User: The target is ribosome-binding factor A from Pseudomonadota: MPREFSRALRVGEQIHRELAVLIRTELKDPGVGMITLGDVEVSRDLAYARVYFTVLGDDAARTASESALRRASGFLRRELGRRMRLRIVPELRFVYDDSQAHGDRLDALIAKALRQDRERHSED

The starting design is a 91-residue minibinder: SRSEERERALERSRRLRAKIEFLHRKIAYLYYLIKKYREELEEAGGDEEREEELYEKLEKAREERRQLRADRADYLERYIEAVERRRERER

In silico complex, binder last:
């Protein structure tokens, strides 16, 4: 194994790959939207994995998907351990992050920032 | 003059927005590139030399994306500040 890469980076990329498959094949709850995984950030001691995700759909689909991921986190963690043959599997912490999906449109990014600035500086 | 100051402020805002747009497009390309490298990593299956190469590319691309996103956020703050300064002067 090459020594130039952090072990956390490798584990994170492996989790990204395996978790995307597991979510697609094992998460069958009605009302769950299309979940797209963003980055997986693994802590240096491999204790935690922050898993960013977005959901295609309305706020109800987002809420259902978040709940389903949280309910399944123990199962997903165990399946990752089996598939990746890890002695210690990071605890999965799912974080909703729509900045990758909608923030990619420039006009929307600018409009959001202007709206947030005006809310902090209410002048009327 | 007031007219010259307004023109300079508008030109600054245009330059800031153009920079934000340039960074935004580079970031989008990095998202595409990272996705491509992840697909190639999946296909490499057991080829240790190819996997090492792809991990190096991924690490580099993710770090560049992180830096460009930070730069874009900084220019966005400057752009918002410029917009608010014009609004205050036009009151």
């Amino acid at each position: 194994m090459p020594r130039e890469f952090s072990r956390a980076l490798r584990v994170g990329e492996q989790i990204h790959r395996e978790l995307a498959v597991l979510i697609r094949t094992e998460l069958k709850d009605p009302g769950v939207g299309m979940i797209t995984l963003g980055d997986v950030e693994v802590s240096r001691d491999l204790a935690y994995a922050r898993v960013y995700f977005t959901v295609l759909g309305d706020d109800a689909a987002r809420t259902a998907s978040e709940s389903a991921l949280r309910r399944a986190s123990g199962f997903l963690r165990r399946e990752l351990g089996r598939r990746m043959r890890l002695r210690i599997v990071p605890e999965l912490r799912f974080v909703y992050d729509d900045s990758q999906a909608h923030g990619d449109r420039l006009d929307a990014l600018i409009a959001k920032a202007l709206r947030q600035d005006r809310e902090r500086h209410s002048e009327d | 003059s007031r007219s010259e100051e307004r023109e300079r402020a508008l030109e600054r805002s245009r330059r800031l927005r153009a920079k934000i747009e340039f960074l935004h497009r580079k970031i989008a390309y990095l998202y595409y590139l990272i996705k491509k490298y992840r697909e190639e990593l999946e296909e490499a299956g057991g080829d240790e030399e190819r996997e090492e190469e792809l991990y190096e590319k991924l690490e580099k691309a993710r770090e560049e994306r992180r830096q460009l996103r930070a730069d874009r956020a900084d220019y966005l703050e400057r752009y918002i500040e410029a917009v608010e300064r014009r609004r205050e002067r036009e009151r």

Where do they meet?

Advisor: The binder's two helices span an acidic patch around target E13 and D39 and a hydrophobic stretch including target L106, I110 and L114. All structures and binding effects here are computed, and confirming them would take experiments.

User: The first round changes the binder's I to A at position 27, R to Y at position 72 and E to R at position 84. What happens?

Advisor: Predicted affinity rises, making this the incumbent, the design that further mutations build on. Y72 rests against target D98 and S99, whereas R72 meets target L109. A27 grazes target S99, and R84 removes a likely repulsion with target D117. The binder also shifts, bringing its R69 into salt bridges with target D39 and E41. No single mutation can take the credit.

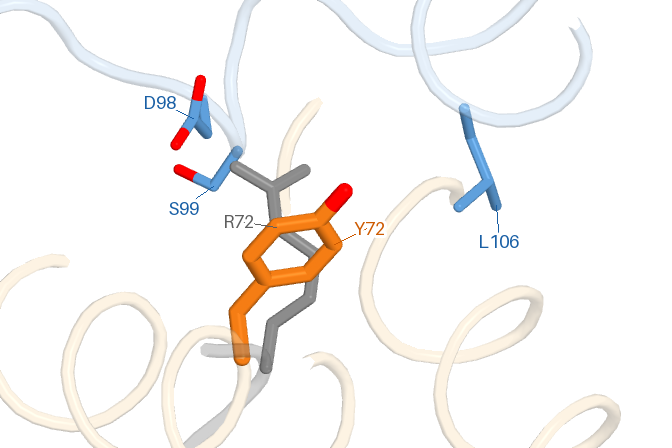
R to Y at position 72 near target D98, S99 and L106, with the old binder overlaid on the new pose (old side chain gray, new orange, target blue). Here and below, any dashes link polar atoms that lie close in one sampled model; the discussion ignores those that don't recur across predictions.

User: What about Y to L at position 31, E to D at position 52 and R to E at position 69?

Advisor: Predicted binding is far weaker, with no reliable placement of the binder. In the incumbent, Y31 brushes target T36 and Q100, E52 meets target F5, and R69 pairs with target D39, E41 and D97. Glutamate among those acids plausibly causes repulsion, though the other mutations may contribute.

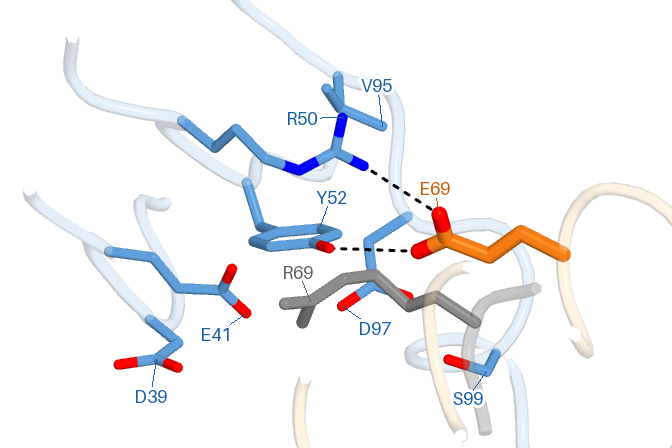
R to E at position 69, with target D39, E41, Y52 and D97.

User: And E to D at position 52, R to H at position 66 and V to L at position 83?

Advisor: Predicted affinity falls. D52 keeps target F5 and adds a salt bridge to target R10, while L83 meets target L114 as valine does. H66 replaces a salt bridge to target E41 with a hydrogen bond, a possible cost that this combination cannot isolate.

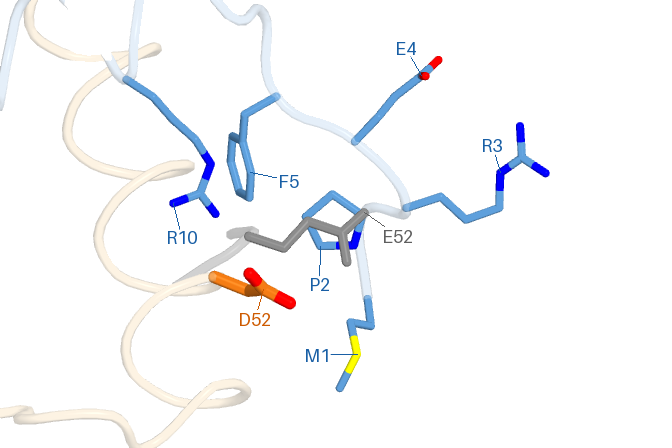
E to D at position 52, with target R3, F5 and R10.

User: How does Y to W at position 72 fare?

Advisor: Predicted affinity drops sharply. Tyrosine lies against target D98 and S99, but tryptophan yields no dependable complex. Its larger ring may not fit there.

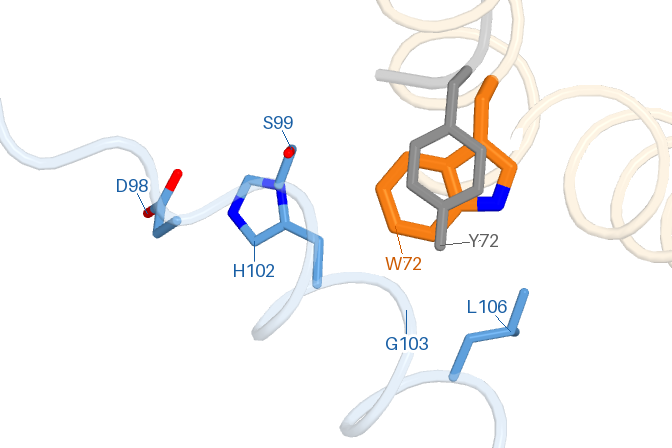
Y to W at position 72, beside target D98, S99 and H102.

User: What about R to Y at position 69?

Advisor: Binding is predicted to be much weaker, and the binder's placement becomes uncertain. R69 lies against target Y52 and pairs with target D39, E41 and D97. Both neutral tyrosine and the earlier glutamate remove its positive charge, suggesting that this acidic cluster needs a cation.

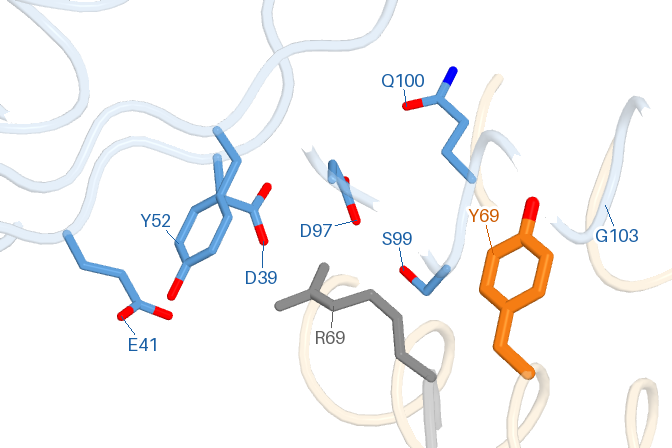
R to Y at position 69, among target D39, E41, Y52 and D97.

User: And E to D at position 48, R to T at position 65 and R to E at position 84?

Advisor: Predicted affinity falls steeply, leaving no trustworthy arrangement to inspect. In the incumbent, E48 has no stable contact, R65 pairs with target D39 and touches target Q100, and R84 skims target D117. Losing positive charge near those acids could explain the fall, but the effects cannot be separated.

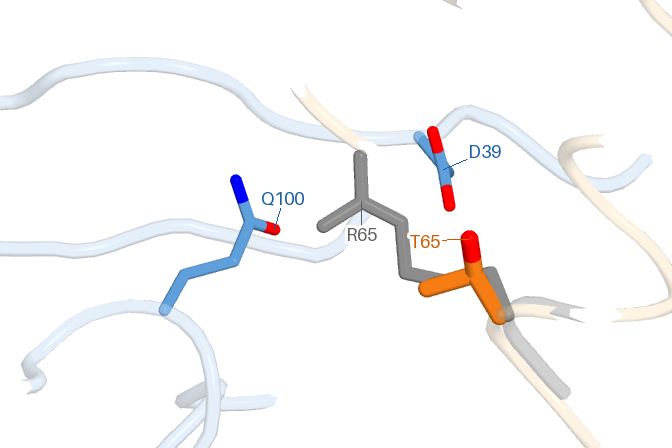
R to T at position 65, with the variant overlaid on the earlier pose near target D39 and Q100.

User: What does V to Y at position 83 do?

Advisor: Predicted binding is essentially unchanged, so the incumbent stays. Either side chain rests on target L114, suggesting room for a larger residue. Added contacts elsewhere, including binder I80 with target L114, bring no clear benefit.

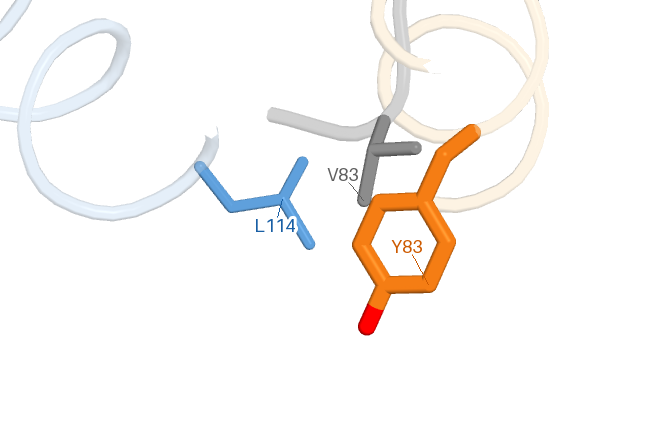
V to Y at position 83, beside target L114.

User: And R to K at position 65?

Advisor: Predicted binding is stronger, and K65 joins the incumbent. Lysine keeps the salt bridge to target D39 and turns a simple contact with target Q100 into a hydrogen bond. Binder R38 also gains a salt bridge to target D39. The shorter side chain may position its charge better.

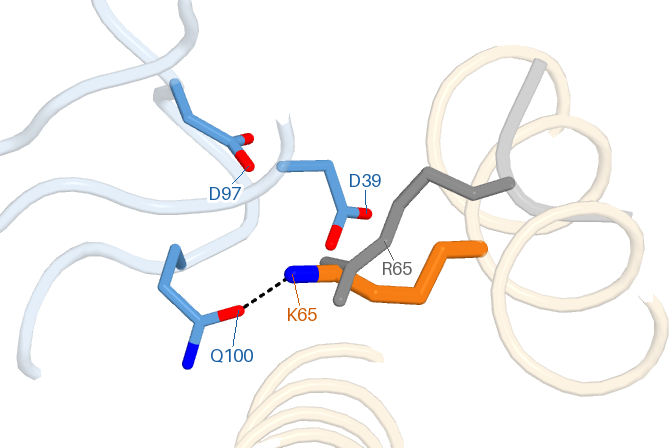
R to K at position 65, with target D39, D97 and Q100.

User: How about A to Q at position 27?

Advisor: Predicted affinity falls, so alanine stays. A27 sits against target Q100 and hydrogen-bonds to it through the binder backbone. Q27 only grazes target S99, and binder K65 loses its hydrogen bond to target Q100. A small residue probably allows a closer approach to this loop.

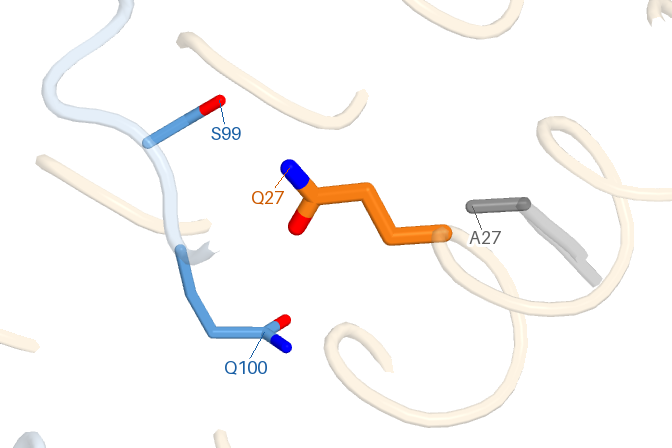
A to Q at position 27, near target S99 and Q100.

User: This round combines H to I at position 24, I to M at position 34 and R to L at position 66. The result?

Advisor: Predicted binding is far weaker, without a credible bound arrangement. In the incumbent, H24 touches target S99, I34 brushes target D39, and R66 pairs with target E41. Hydrophobic replacements at 24 and 66 may suit those polar partners poorly, though no mutation is isolated.

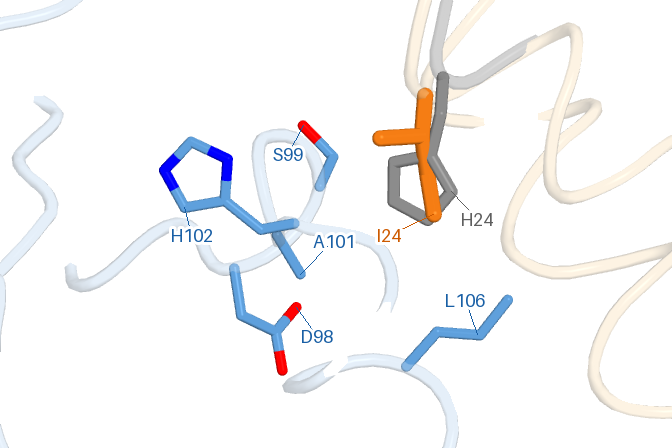
H to I at position 24, with target S99, A101 and H102.

User: What about R to M at position 62?

Advisor: Predicted affinity rises, and M62 is carried forward. It gives up arginine's salt bridge to target E13, keeps touching target D39 and adds target L9. Binder K65 also gains a salt bridge to target D97. Flexible, nonpolar methionine against leucine, along with that adjustment, apparently outweighs the lost charge pair.

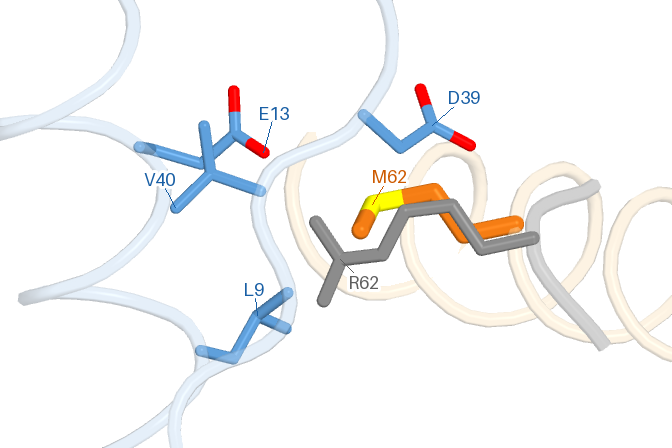
R to M at position 62, with target L9, E13 and D39.

User: And A to Q at position 28 with L to A at position 76?

Advisor: The pair strengthens predicted binding, and both enter the incumbent. Where A28 hardly reaches target Q100, Q28 hydrogen-bonds to its backbone and side chain. L76 lightly contacts target L106, L109 and I110, of which A76 still brushes L106. The new hydrogen bonds are a plausible explanation, but either mutation could contribute.

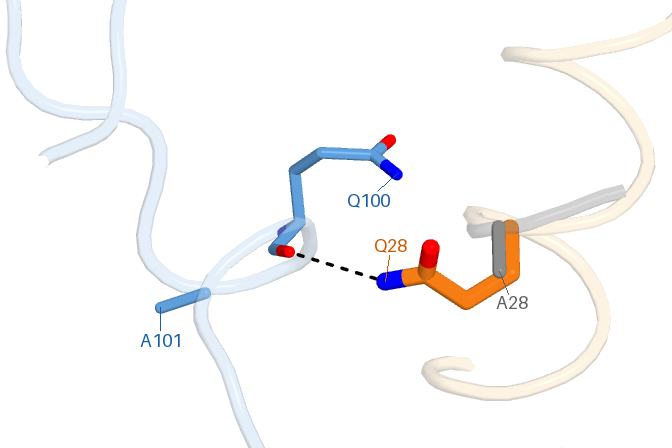
A to Q at position 28, beside target Q100 and A101.

User: What follows from H to N at position 24 and K to E at position 35?

Advisor: A large fall in predicted affinity. H24 hydrogen-bonds to the backbone of target S99 and A101 and lies against target A101 and H102. N24 retains only the bond to S99, and binder Q28 loses a hydrogen bond to target Q100. Position 35 has no stable contact either way, so suspicion falls on losing histidine.

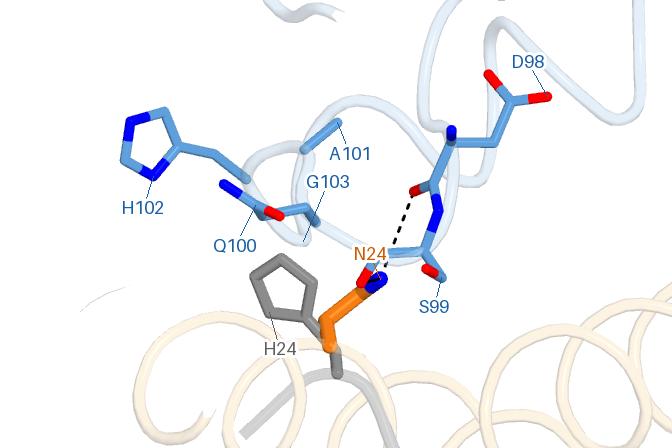
H to N at position 24, along target S99, Q100, A101 and H102.

User: How about Y to N at position 32, K to E at position 35 and E to A at position 42?

Advisor: Predicted affinity holds about level, and the incumbent remains. Position 32 stays out of contact, E35 grazes target H16, and A42 loses glutamate's contact with target R17. Tolerance of E35 here further implicates N24 in the previous round.

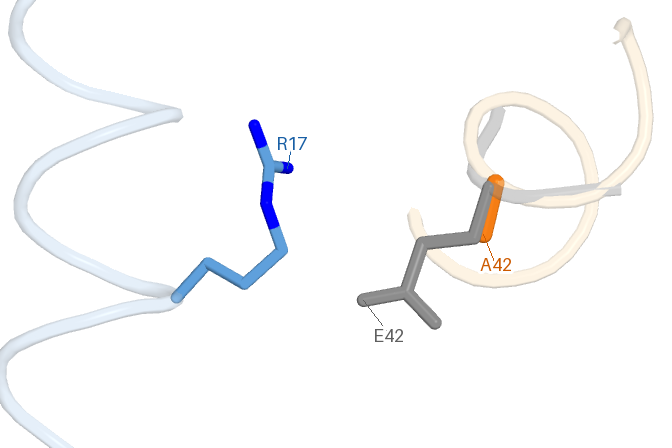
E to A at position 42, near target R17.

User: And Y to T at position 72?

Advisor: Predicted binding weakens greatly. Threonine loses tyrosine's contacts with target D98 and S99 and merely skims target L109, while binder H24 loses part of its hold on the neighboring loop. Given the tryptophan result, this spot seems to need tyrosine's particular size and shape.

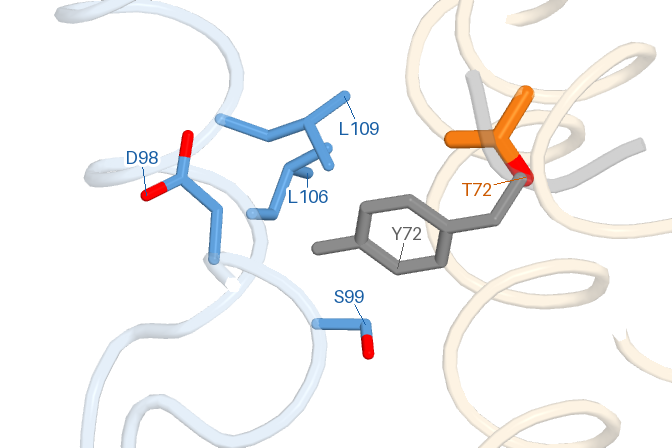
Y to T at position 72, with target D98, S99, L106 and L109.

User: What does K to I at position 65 do?

Advisor: It sharply lowers predicted affinity. K65 pairs with target D97 and hydrogen-bonds to target Q100, whereas I65 only brushes target D39. Binder Y31 gains hydrogen bonds to target D39 and D97, apparently too little to compensate for a nonpolar side chain in this acidic setting.

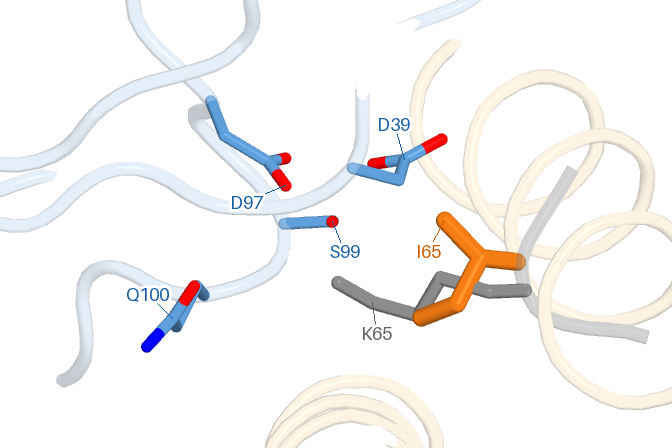
K to I at position 65, with target D39, D97 and Q100.

User: Which design is best overall?

Advisor: The incumbent from round twelve, carrying A27, Q28, M62, K65, Y72, A76 and R84, has far stronger predicted binding than the start and a confidently modelled interface. Its sequence is: SRSEERERALERSRRLRAKIEFLHRKAQYLYYLIKKYREELEEAGGDEEREEELYEKLEKAMEEKRQLRADYADYAERYIEAVRRRRERER

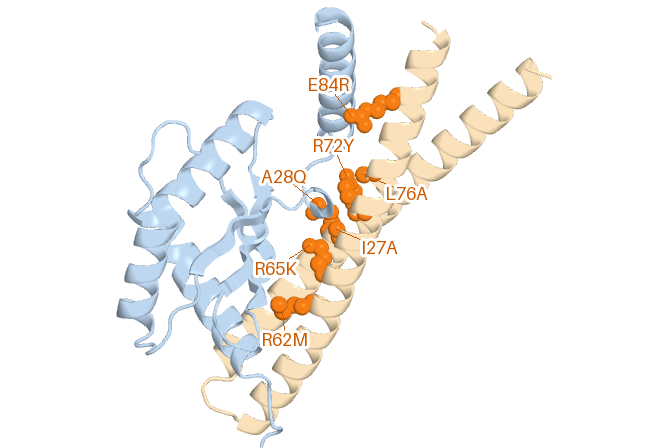
The whole final complex, with the target pale blue, the binder pale orange and side chains that differ from the start as orange spheres.

User: What does this target want from a binder?

Advisor: The predictions favor positive charge facing target D39, E41 and D97: arginine at binder position 69, lysine at 65 and, less certainly, arginine at 66. At 62, within reach of target L9, they prefer methionine to arginine.

Along target D98 to H102, they favor tyrosine at binder position 72 and a small alanine at 27. Combined mutations also support histidine at 24 and glutamine at 28, both hydrogen-bonding to the target backbone.

Binder I20, Y79, I80 and V83 cover the target's hydrophobic stretch, while binder R38 and Y55 meet the region around target E13. Of these, only 83 is varied, and it tolerates tyrosine. Binder positions 32, 35 and 42 also appear permissive.

The predictions argue against removing the positive charge at 65 or 69, swapping Y72 for tryptophan or threonine, and crowding the target loop with a longer side chain at 27.